# Residue replacements in a minibinder against a Chitinophaga MarR regulator

The target is a MarR family winged helix-turn-helix transcriptional regulator from an unclassified Chitinophaga.

Target sequence: MEKGIDLTPDMYFILRHLWGEQDGCRQQELADKTDKDKASLTKLIDNLEKRVLVRRSVDGEDRRSKRVWLTNDGKNLKQIVYPLALQVVETAEAGVNKEDILRVKETLDQLVSNLRRG

Starting minibinder: SSERRRRIRALLREAFNRLAEAAGRGEPPTPEVVERVREALEIAERLAESEEELRELIEDGLVAGAFKLEKLRRARS

Structure prediction before any mutation:
């Protein structure tokens, strides 16, 4: 049996920021942008690293500071998400009335916009 | 407040996972899945404390469904 993609909501939230404008940023900057304390963010990054979706490097100018980078697998996950999310929404549209699904469709549009900007 | 968000997230993830299962079979959702989706969205809209929070929780559920669909398709190929 194939395990598939298993991310917590917080891990996805970090990836979303990295897919956007935060790839390669310092860990402290990422903590600030995601409104997480350093310990919480460190745990999330550890979990993403275990899944080979990100890696860390020591900052060239401040050795106490680390930068967080998407791996190729982390970048590829970005490209997988939208087509699959679109199919889920299309399936919902086959049964769920338009008014109830409208917010989901708006969220999909935002997701597409965020992916293209990254 | 953290428990509230966790509950909303769980409901949305479950609903979108059921949608992903239907998508994986190439079938429309059953009436039971439709009602679960409607109910989860209704609860999320009522309990979310801002538009931004609602959008983030819906995005999380949608992405969870997308990942579920990917898993199901890999298992079938």
């Amino acid at each position: 049996m194939e395990k598939g993609i298993d991310l917590t909501p917080d891990m996805y939230f970090i990836l979303r920021h990295l897919w956007g404008e935060q790839d390669g940023c310092r860990q402290q900057e990422l903590a600030d942008k995601t409104d997480k304390d350093k310990a919480s963010l460190t745990k999330l990054i550890d979990n993403l690293e275990k899944r080979v979706l990100v890696r860390r490097s020591v900052d060239g100018e401040d050795r106490r500071s680390k930068r967080v980078w998407l791996t190729n697998d982390g970048k590829n996950l970005k490209q997988i998400v939208y087509p699959l999310a679109l199919q889920v929404v299309e399936t919902a549209e086959a049964g769920v009335n338009k008014e109830d699904i409208l917010r989901v469709k708006e969220t999909l549009d935002q997701l597409v916009s965020n992916l293209r900007r990254g | 407040s953290s428990e509230r968000r966790r509950r909303i997230r769980a409901l949305l993830r479950e609903a979108f996972n059921r949608l992903a299962e239907a998508a994986g079979r190439g079938e429309p959702p059953t009436p039971e899945v439709v009602e679960r989706v409607r109910e989860a969205l209704e609860i999320a809209e009522r309990l979310a404390e801002s538009e931004e929070e609602l959008r983030e929780l819906i995005e999380d559920g949608l992405v969870a469904g997308a990942f579920k669909l990917e898993k199901l398709r890999r298992a079938r190929s």

All structures here are predicted, and each effect comes from comparing modelled interfaces rather than from measurement.

## Helix 3 and the loop after helix 1

Mutant 1 makes P28K, E51N and E59H in the starting design. Loop residue P28 grazes target A94. In helix 3, E51 forms a salt bridge with target R103, while E59 pairs with target R16, hydrogen-bonds to Y12 and touches T107. Predicted affinity falls. K28 rests on A94, N51 has no lasting partner, and H59 hydrogen-bonds to target R16 and Y82. Giving up both salt bridges probably costs more than the new contacts return.

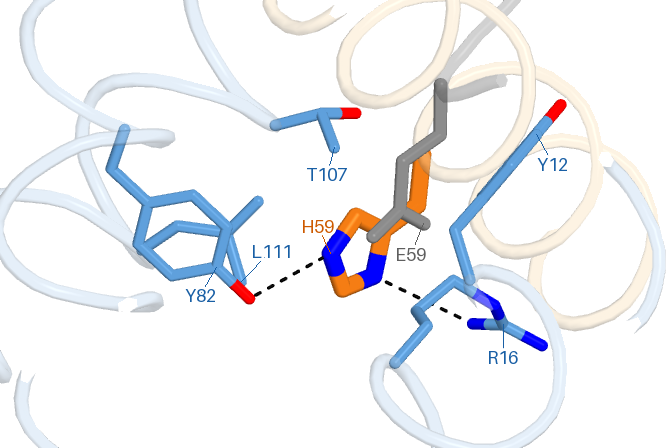
E59H with target Y12, R16, Y82, T107 and L111; in the close-ups the old side chain is gray, the new one orange and the target's residues blue. In every panel, a dashed line is a polar contact in that particular model; a bond that most other predictions lack is treated as absent in the text.

Mutant 2 combines P29K, E59D and R74N. P29 lies against target T91 and G95, E59 engages target Y12 and R16, and R74, near the end of helix 3, pairs with target E2. Predicted affinity falls steeply. The model cannot place the binder reliably, so there are no new contacts to interpret. Disturbing several separate anchors at once may be responsible.

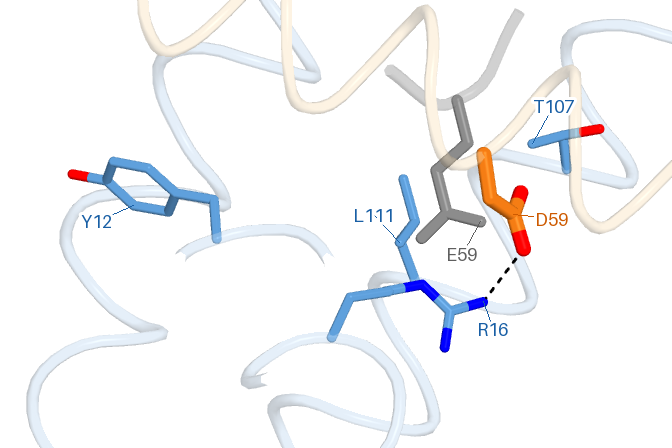
E59D with target Y12, R16, T107 and L111.

Mutant 3 carries P29L, L54E and D60M. P29 sits on target T91 and G95, L54 leans on target R103, and D60 brushes target P9. Predicted affinity holds about level, and the starting design remains the current lead. L29 keeps T91, and M60 makes only glancing contact. E54 forms a salt bridge with R103 as binder E51 loses its own, which looks like an even exchange.

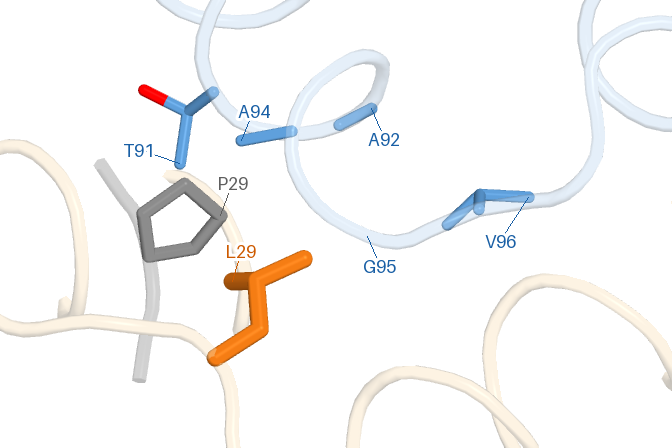
P29L with target T91, A92, A94, G95 and V96.

In mutant 4 the replacements are E51K, E59D and D60S. The old glutamates pair with target R103 and R16, respectively, and D60 skims target P9. The result is a fall in predicted affinity. K51 has no stable contact, plausibly because it brings positive charge toward R103. The shorter D59 keeps the R16 salt bridge but loses target Y12 and T107, and S60 meets target F13. Since this complex can be modelled, E59D alone is unlikely to explain mutant 2.

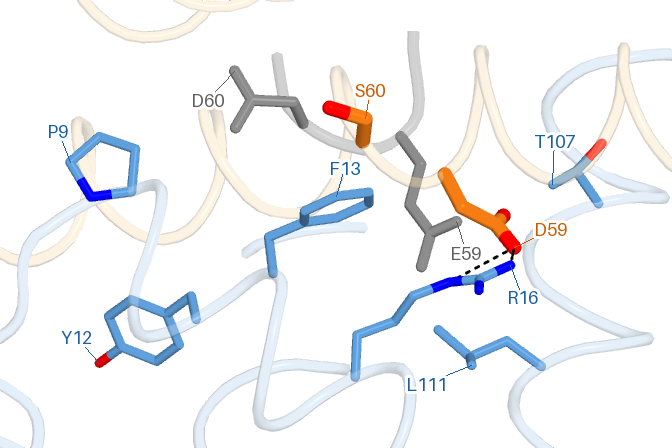
E59D and D60S with target P9, Y12, F13, R16, T107 and L111.

## Helix 1 and the C-terminal half of helix 3

Mutant 5 introduces R9M, F67Y and R74Q. R9 in helix 1 has no regular partner, F67 sits among target I5, L7, L77 and V81, and R74 pairs with target E2. Predicted affinity falls. Y67 touches target L7 and Y12, while neither M9 nor Q74 holds a contact. A hydroxyl may be awkward in that nonpolar cluster, though the lost salt bridge could matter as much.

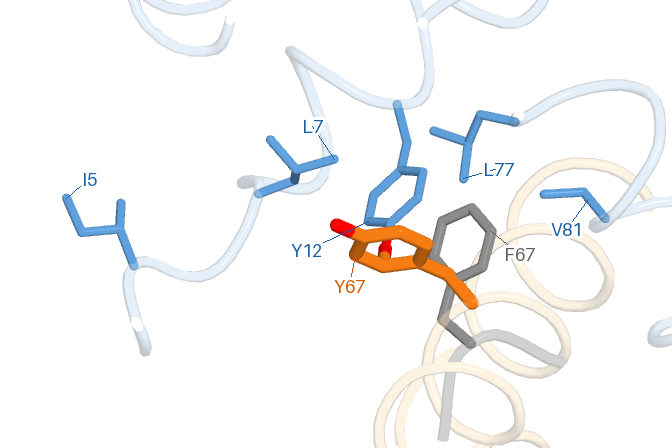
F67Y with target I5, L7, Y12, L77 and V81.

Mutant 6 pairs L19V in helix 1 with R55V in helix 3. L19 touches target V88 and A92, and R55 lies along target Q110. Here predicted affinity falls. V19 keeps the old contacts and adds T91, and V55 meets target T107 and L111. Binder E51 and L54 both lose target R103, and binder F16 leaves target V104, so loosening along that target helix may be the cause.

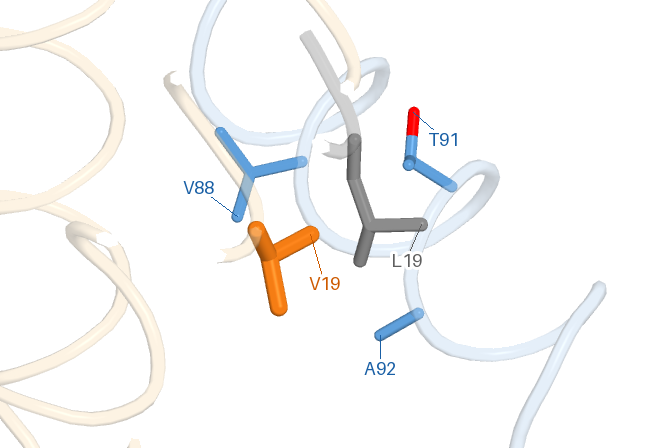
L19V with target V88, T91 and A92.

Mutant 7 combines L19V, A64L and F67A. L19 rests on target V88 and A92, A64 makes no consistent contact, and F67 occupies the cluster of target I5, L7, L77 and V81. Predicted affinity rises, making this the current lead. V19 again adds T91, L64 reaches target P9, and A67 touches target Y12. The binder shifts, bringing its S2 and R5 to target D35 and its R9 to target F13. Removing the ring while enlarging position 64 may allow a better seating. L19V appears in both a loss and a gain, so its own effect is unresolved.

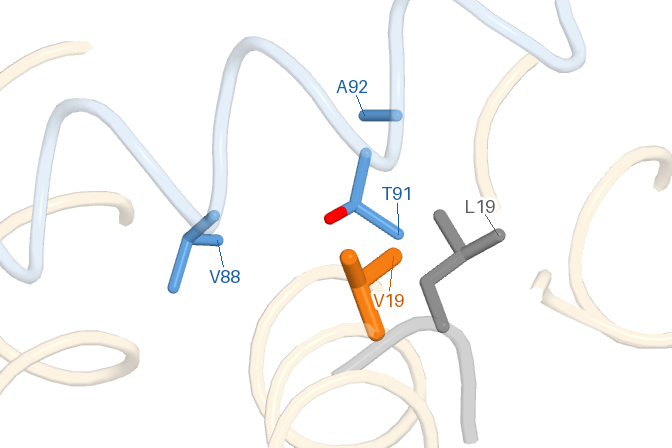
L19V with target V88, T91 and A92.

## Side chains along the length of helix 3

Mutant 8 adds L54A and E70Y to the current lead. L54 now only skims target T107, and E70 touches target I5 and L84. Predicted affinity rises, and both replacements are carried forward. A54 stays clear of the target. Y70 spreads over target E2, G4, I5, I80 and L84, with hydrogen bonds to E2 and the K3 backbone. An aromatic ring with a polar tip seems suited to this mixed surface, although the tyrosine is not tested alone.

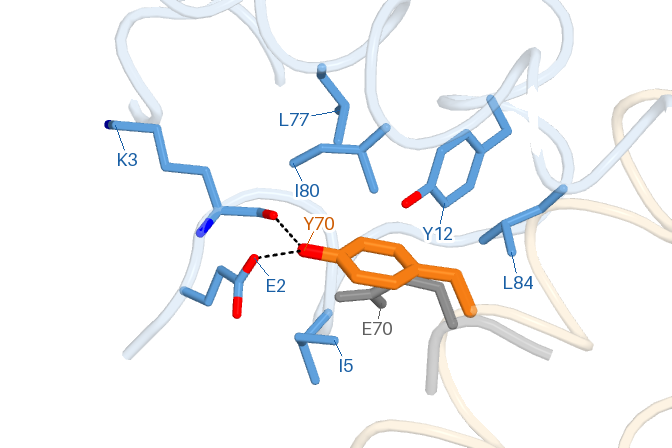
E70Y with target E2, K3, I5, Y12, L77, I80 and L84.

Mutant 9 makes A23L, E59F and L62A. A23 in helix 1 touches target T91, E59 forms a salt bridge with target R16, and L62 contacts target A85, V88, V89 and L115. With these, predicted affinity rises, and the mutant becomes the current lead. F59 lodges among target R16, Y82, V104, L108 and L111, while A62 retains only light contacts. L23 covers target Q87, V88 and T91, and binder F16 gains target A92 and I101. Burying a ring probably outweighs the lost ion pair, and the smaller residue at 62 may make room for it.

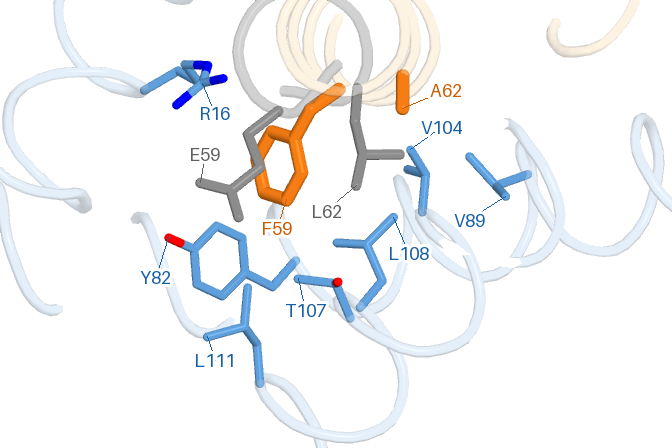
E59F and L62A with target R16, Y82, V89, V104, T107, L108 and L111.

Mutant 10 carries E45K, E51Q and F59Y. E45 in helix 2 pairs with target K98, E51 sits near the like-charged target D100, and F59 occupies the pocket by target Y82 and L108. Predicted affinity falls. K45 pairs with D100 instead, and Q51 has no steady partner. Y59 hydrogen-bonds to target T107 but loses Y82, L108 and L111, suggesting that the hydroxyl draws the ring out of the pocket. Binder L41 also loses K98.

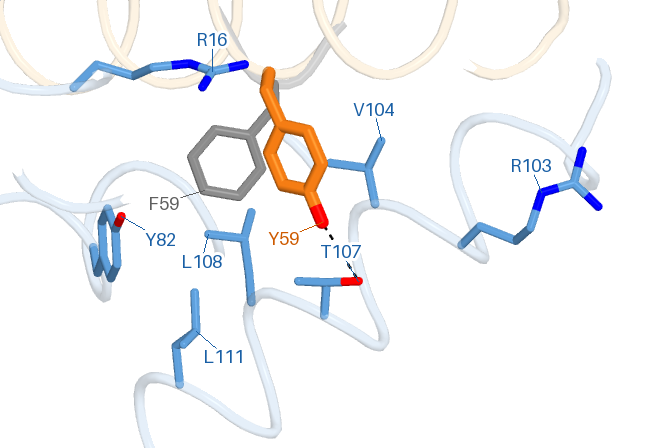
F59Y with target R16, Y82, R103, V104, T107, L108 and L111.

## Contacts around target F13, D35 and D100

Mutant 11 introduces S2G, R6L and L64T. At the start of helix 1, S2 and R6 touch target D35, with R6 hydrogen-bonding to its backbone. L64 covers target P9 and F13. A fall in predicted affinity follows. G2 and L6 drop out of the interface, binder R9 loses its salt bridge to D35, and T64 keeps only P9. The likely costs are a weaker polar anchor and less cover for the F13 ring.

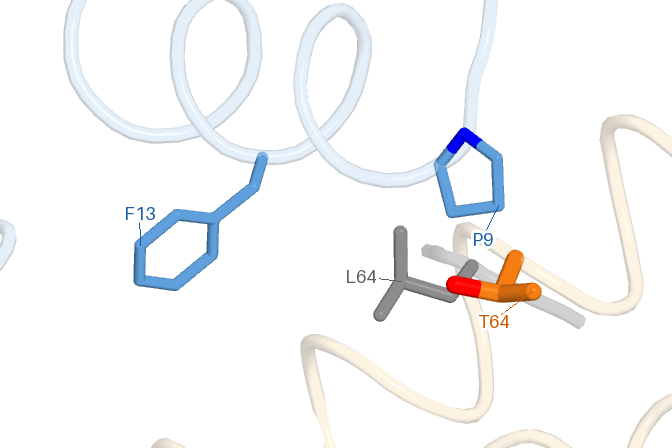
L64T with target P9 and F13.

Mutant 12 consists of E42K, E51D and V63T. E42 in helix 2 grazes target K98, E51 lies near target D100, and V63 touches target R16. Predicted affinity falls. K42 and D51 form salt bridges with target D100 and R103, respectively, and T63 keeps R16. However, binder F16 loses target I101, R38 its hydrogen bond to target G95, and L41 its contact with K98. The same losses occur in mutant 10, so a lysine reaching for D100 may pull helix 2 out of place.

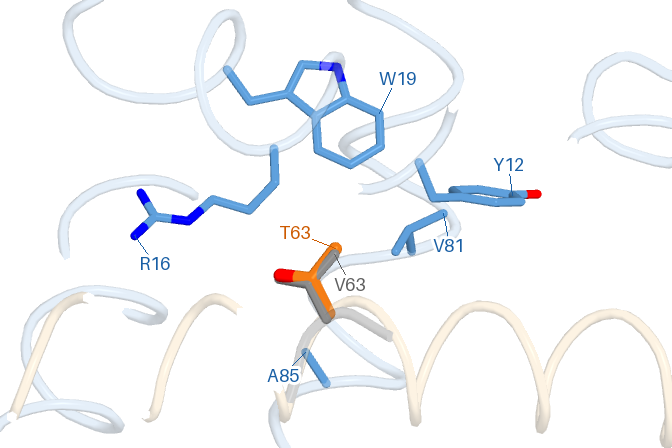
V63T with target Y12, R16, W19, V81 and A85.

## The middle of helix 3 and the face of helix 2

Mutant 13 joins L64V and G65W. L64 lies over target P9 and F13, and G65 just reaches target V88. Predicted affinity falls sharply. No dependable arrangement of the complex emerges, so contacts cannot explain the result. A reasonable guess is that tryptophan is too large for the space beside V88.

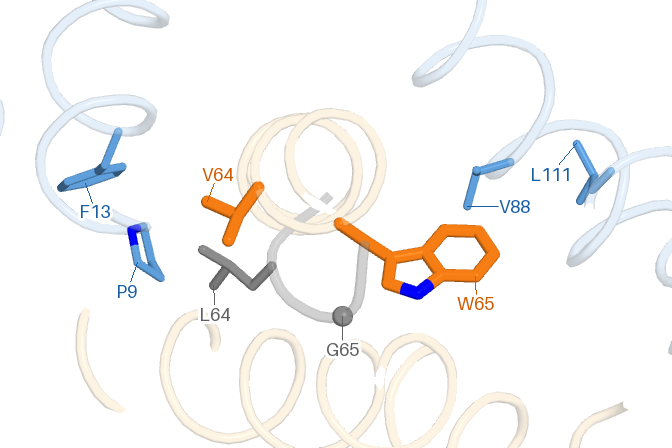
L64V and G65W with target P9, F13, V88 and L111.

Mutant 14 makes R9K, L41F and E51D. R9 rests on target F13 and pairs with target D35, L41 in helix 2 contacts target V96, K98 and I101, and E51 is close to target D100. The fall in predicted affinity is large. K9 only brushes F13, and binder S2 and R6 lose contacts with D35 too. F41 keeps V96 and I101 but not K98, and D51 remains near a like charge. Lysine may be a poor substitute for arginine's flat, branched tip, and the ring at 41 may crowd helix 2.

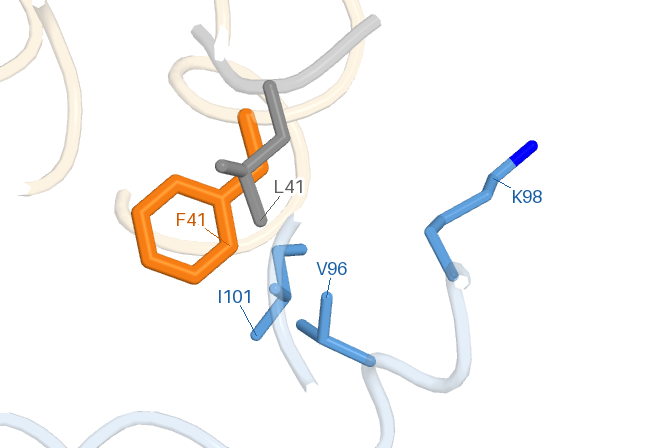
L41F with target V96, K98 and I101.

Mutant 15 combines S2R, V63I and G65L. S2 touches target D35, V63 meets target R16, and G65 skims target V88. Predicted affinity falls a long way. R2 pairs with D35, I63 contacts target Y12, R16, W19, Y82 and A85, and L65 presses on V88. Yet the binder shifts: its F16 loses target A92 and I101, and its V19 loses V88. Together with mutant 13, this suggests that bulk at 65 levers the binder out of position.

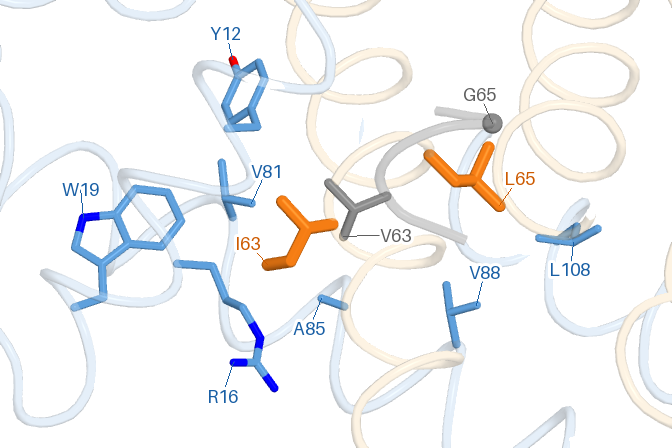
V63I and G65L with target Y12, R16, W19, V81, A85, V88 and L108.

Mutant 16 carries R6Y, R38K and A66D. R6 hydrogen-bonds to the backbone of target D35. R38 in helix 2 does the same at target G95 and touches V96, while A66 nestles against target L84 and A85. Predicted affinity falls heavily. The binder's placement is too uncertain to read contacts from. A charge against the nonpolar L84 and A85 is a plausible cause, as is removing the arginines.

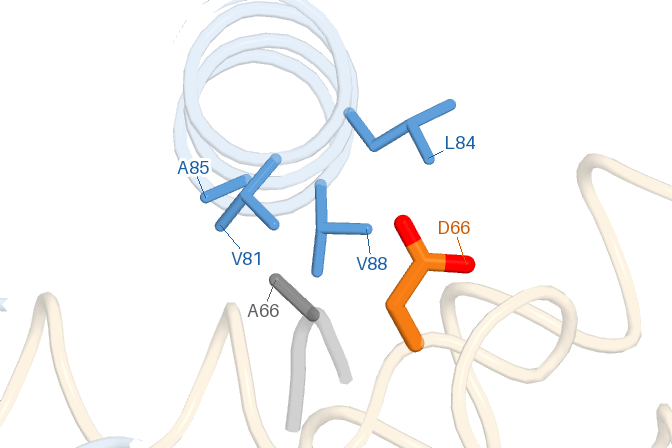
A66D with target V81, L84, A85 and V88.

Mutant 17 introduces R38L, F59E and R74E. R38 holds the target G95 backbone and touches V96, F59 contacts target R16, Y82, V104, L108 and L111, and R74 touches target I5. Predicted affinity falls. L38 meets target V96 and I101 but cannot make the side-chain hydrogen bond, and E74 stays on I5. E59 regains the R16 salt bridge and hydrogen-bonds to Y82, yet loses V104 and L108. As with tyrosine, polar bonds seem a poor trade for filling this pocket.

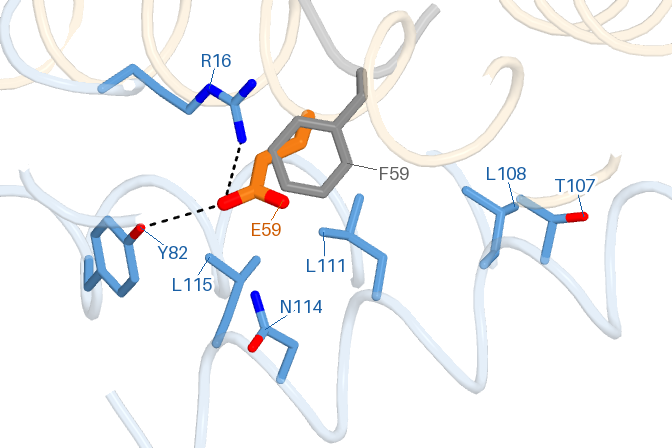
F59E with target R16, Y82, T107, L108, L111, N114 and L115.

## The design as a whole

The best design is mutant 9, which differs from the start by L19V, A23L, L54A, E59F, L62A, A64L, F67A and E70Y. Its predicted affinity is far higher than the starting design's, and its interface is modelled with confidence.

Final sequence: SSERRRRIRALLREAFNRVAEALGRGEPPTPEVVERVREALEIAERLAESEEEARELIFDGAVLGAAKLYKLRRARS

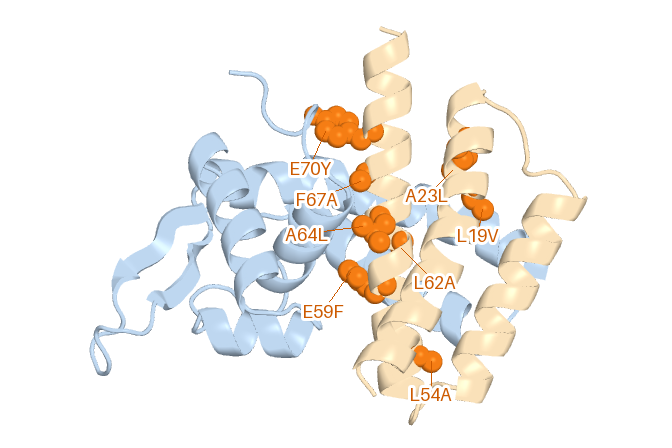
The whole final complex, with the target pale blue, the binder pale orange and the side chains that differ from the start as orange spheres.

## What this target wants from a binder

The predictions favor nonpolar packing held in place by polar contacts, though every replacement is tested in company and individual roles are inferred. On binder helix 3, they favor phenylalanine at 59 for the pocket of target Y82, V104, L108 and L111, leucine at 64 over target P9 and F13, and tyrosine at 70 against target I80 and L84. Small residues at 62, 65, 66 and 67 appear to let this helix sit close.

Binder F16, V19 and L23 in helix 1, with V37 and L41 in helix 2, supply nonpolar cover for the target surface from V88 to I101. The favored polar anchors are the arginines at 5, 6 and 9 around target D35, R38 on the target G95 backbone, E45 against target K98, and E56 and D60 against target R16.

The predictions argue against bulk at binder position 65, charge at 66, polar groups at 59, lysines at 42 or 45, and removing the arginines that hold D35. New salt bridges are not favored when they come at the expense of the packing around them.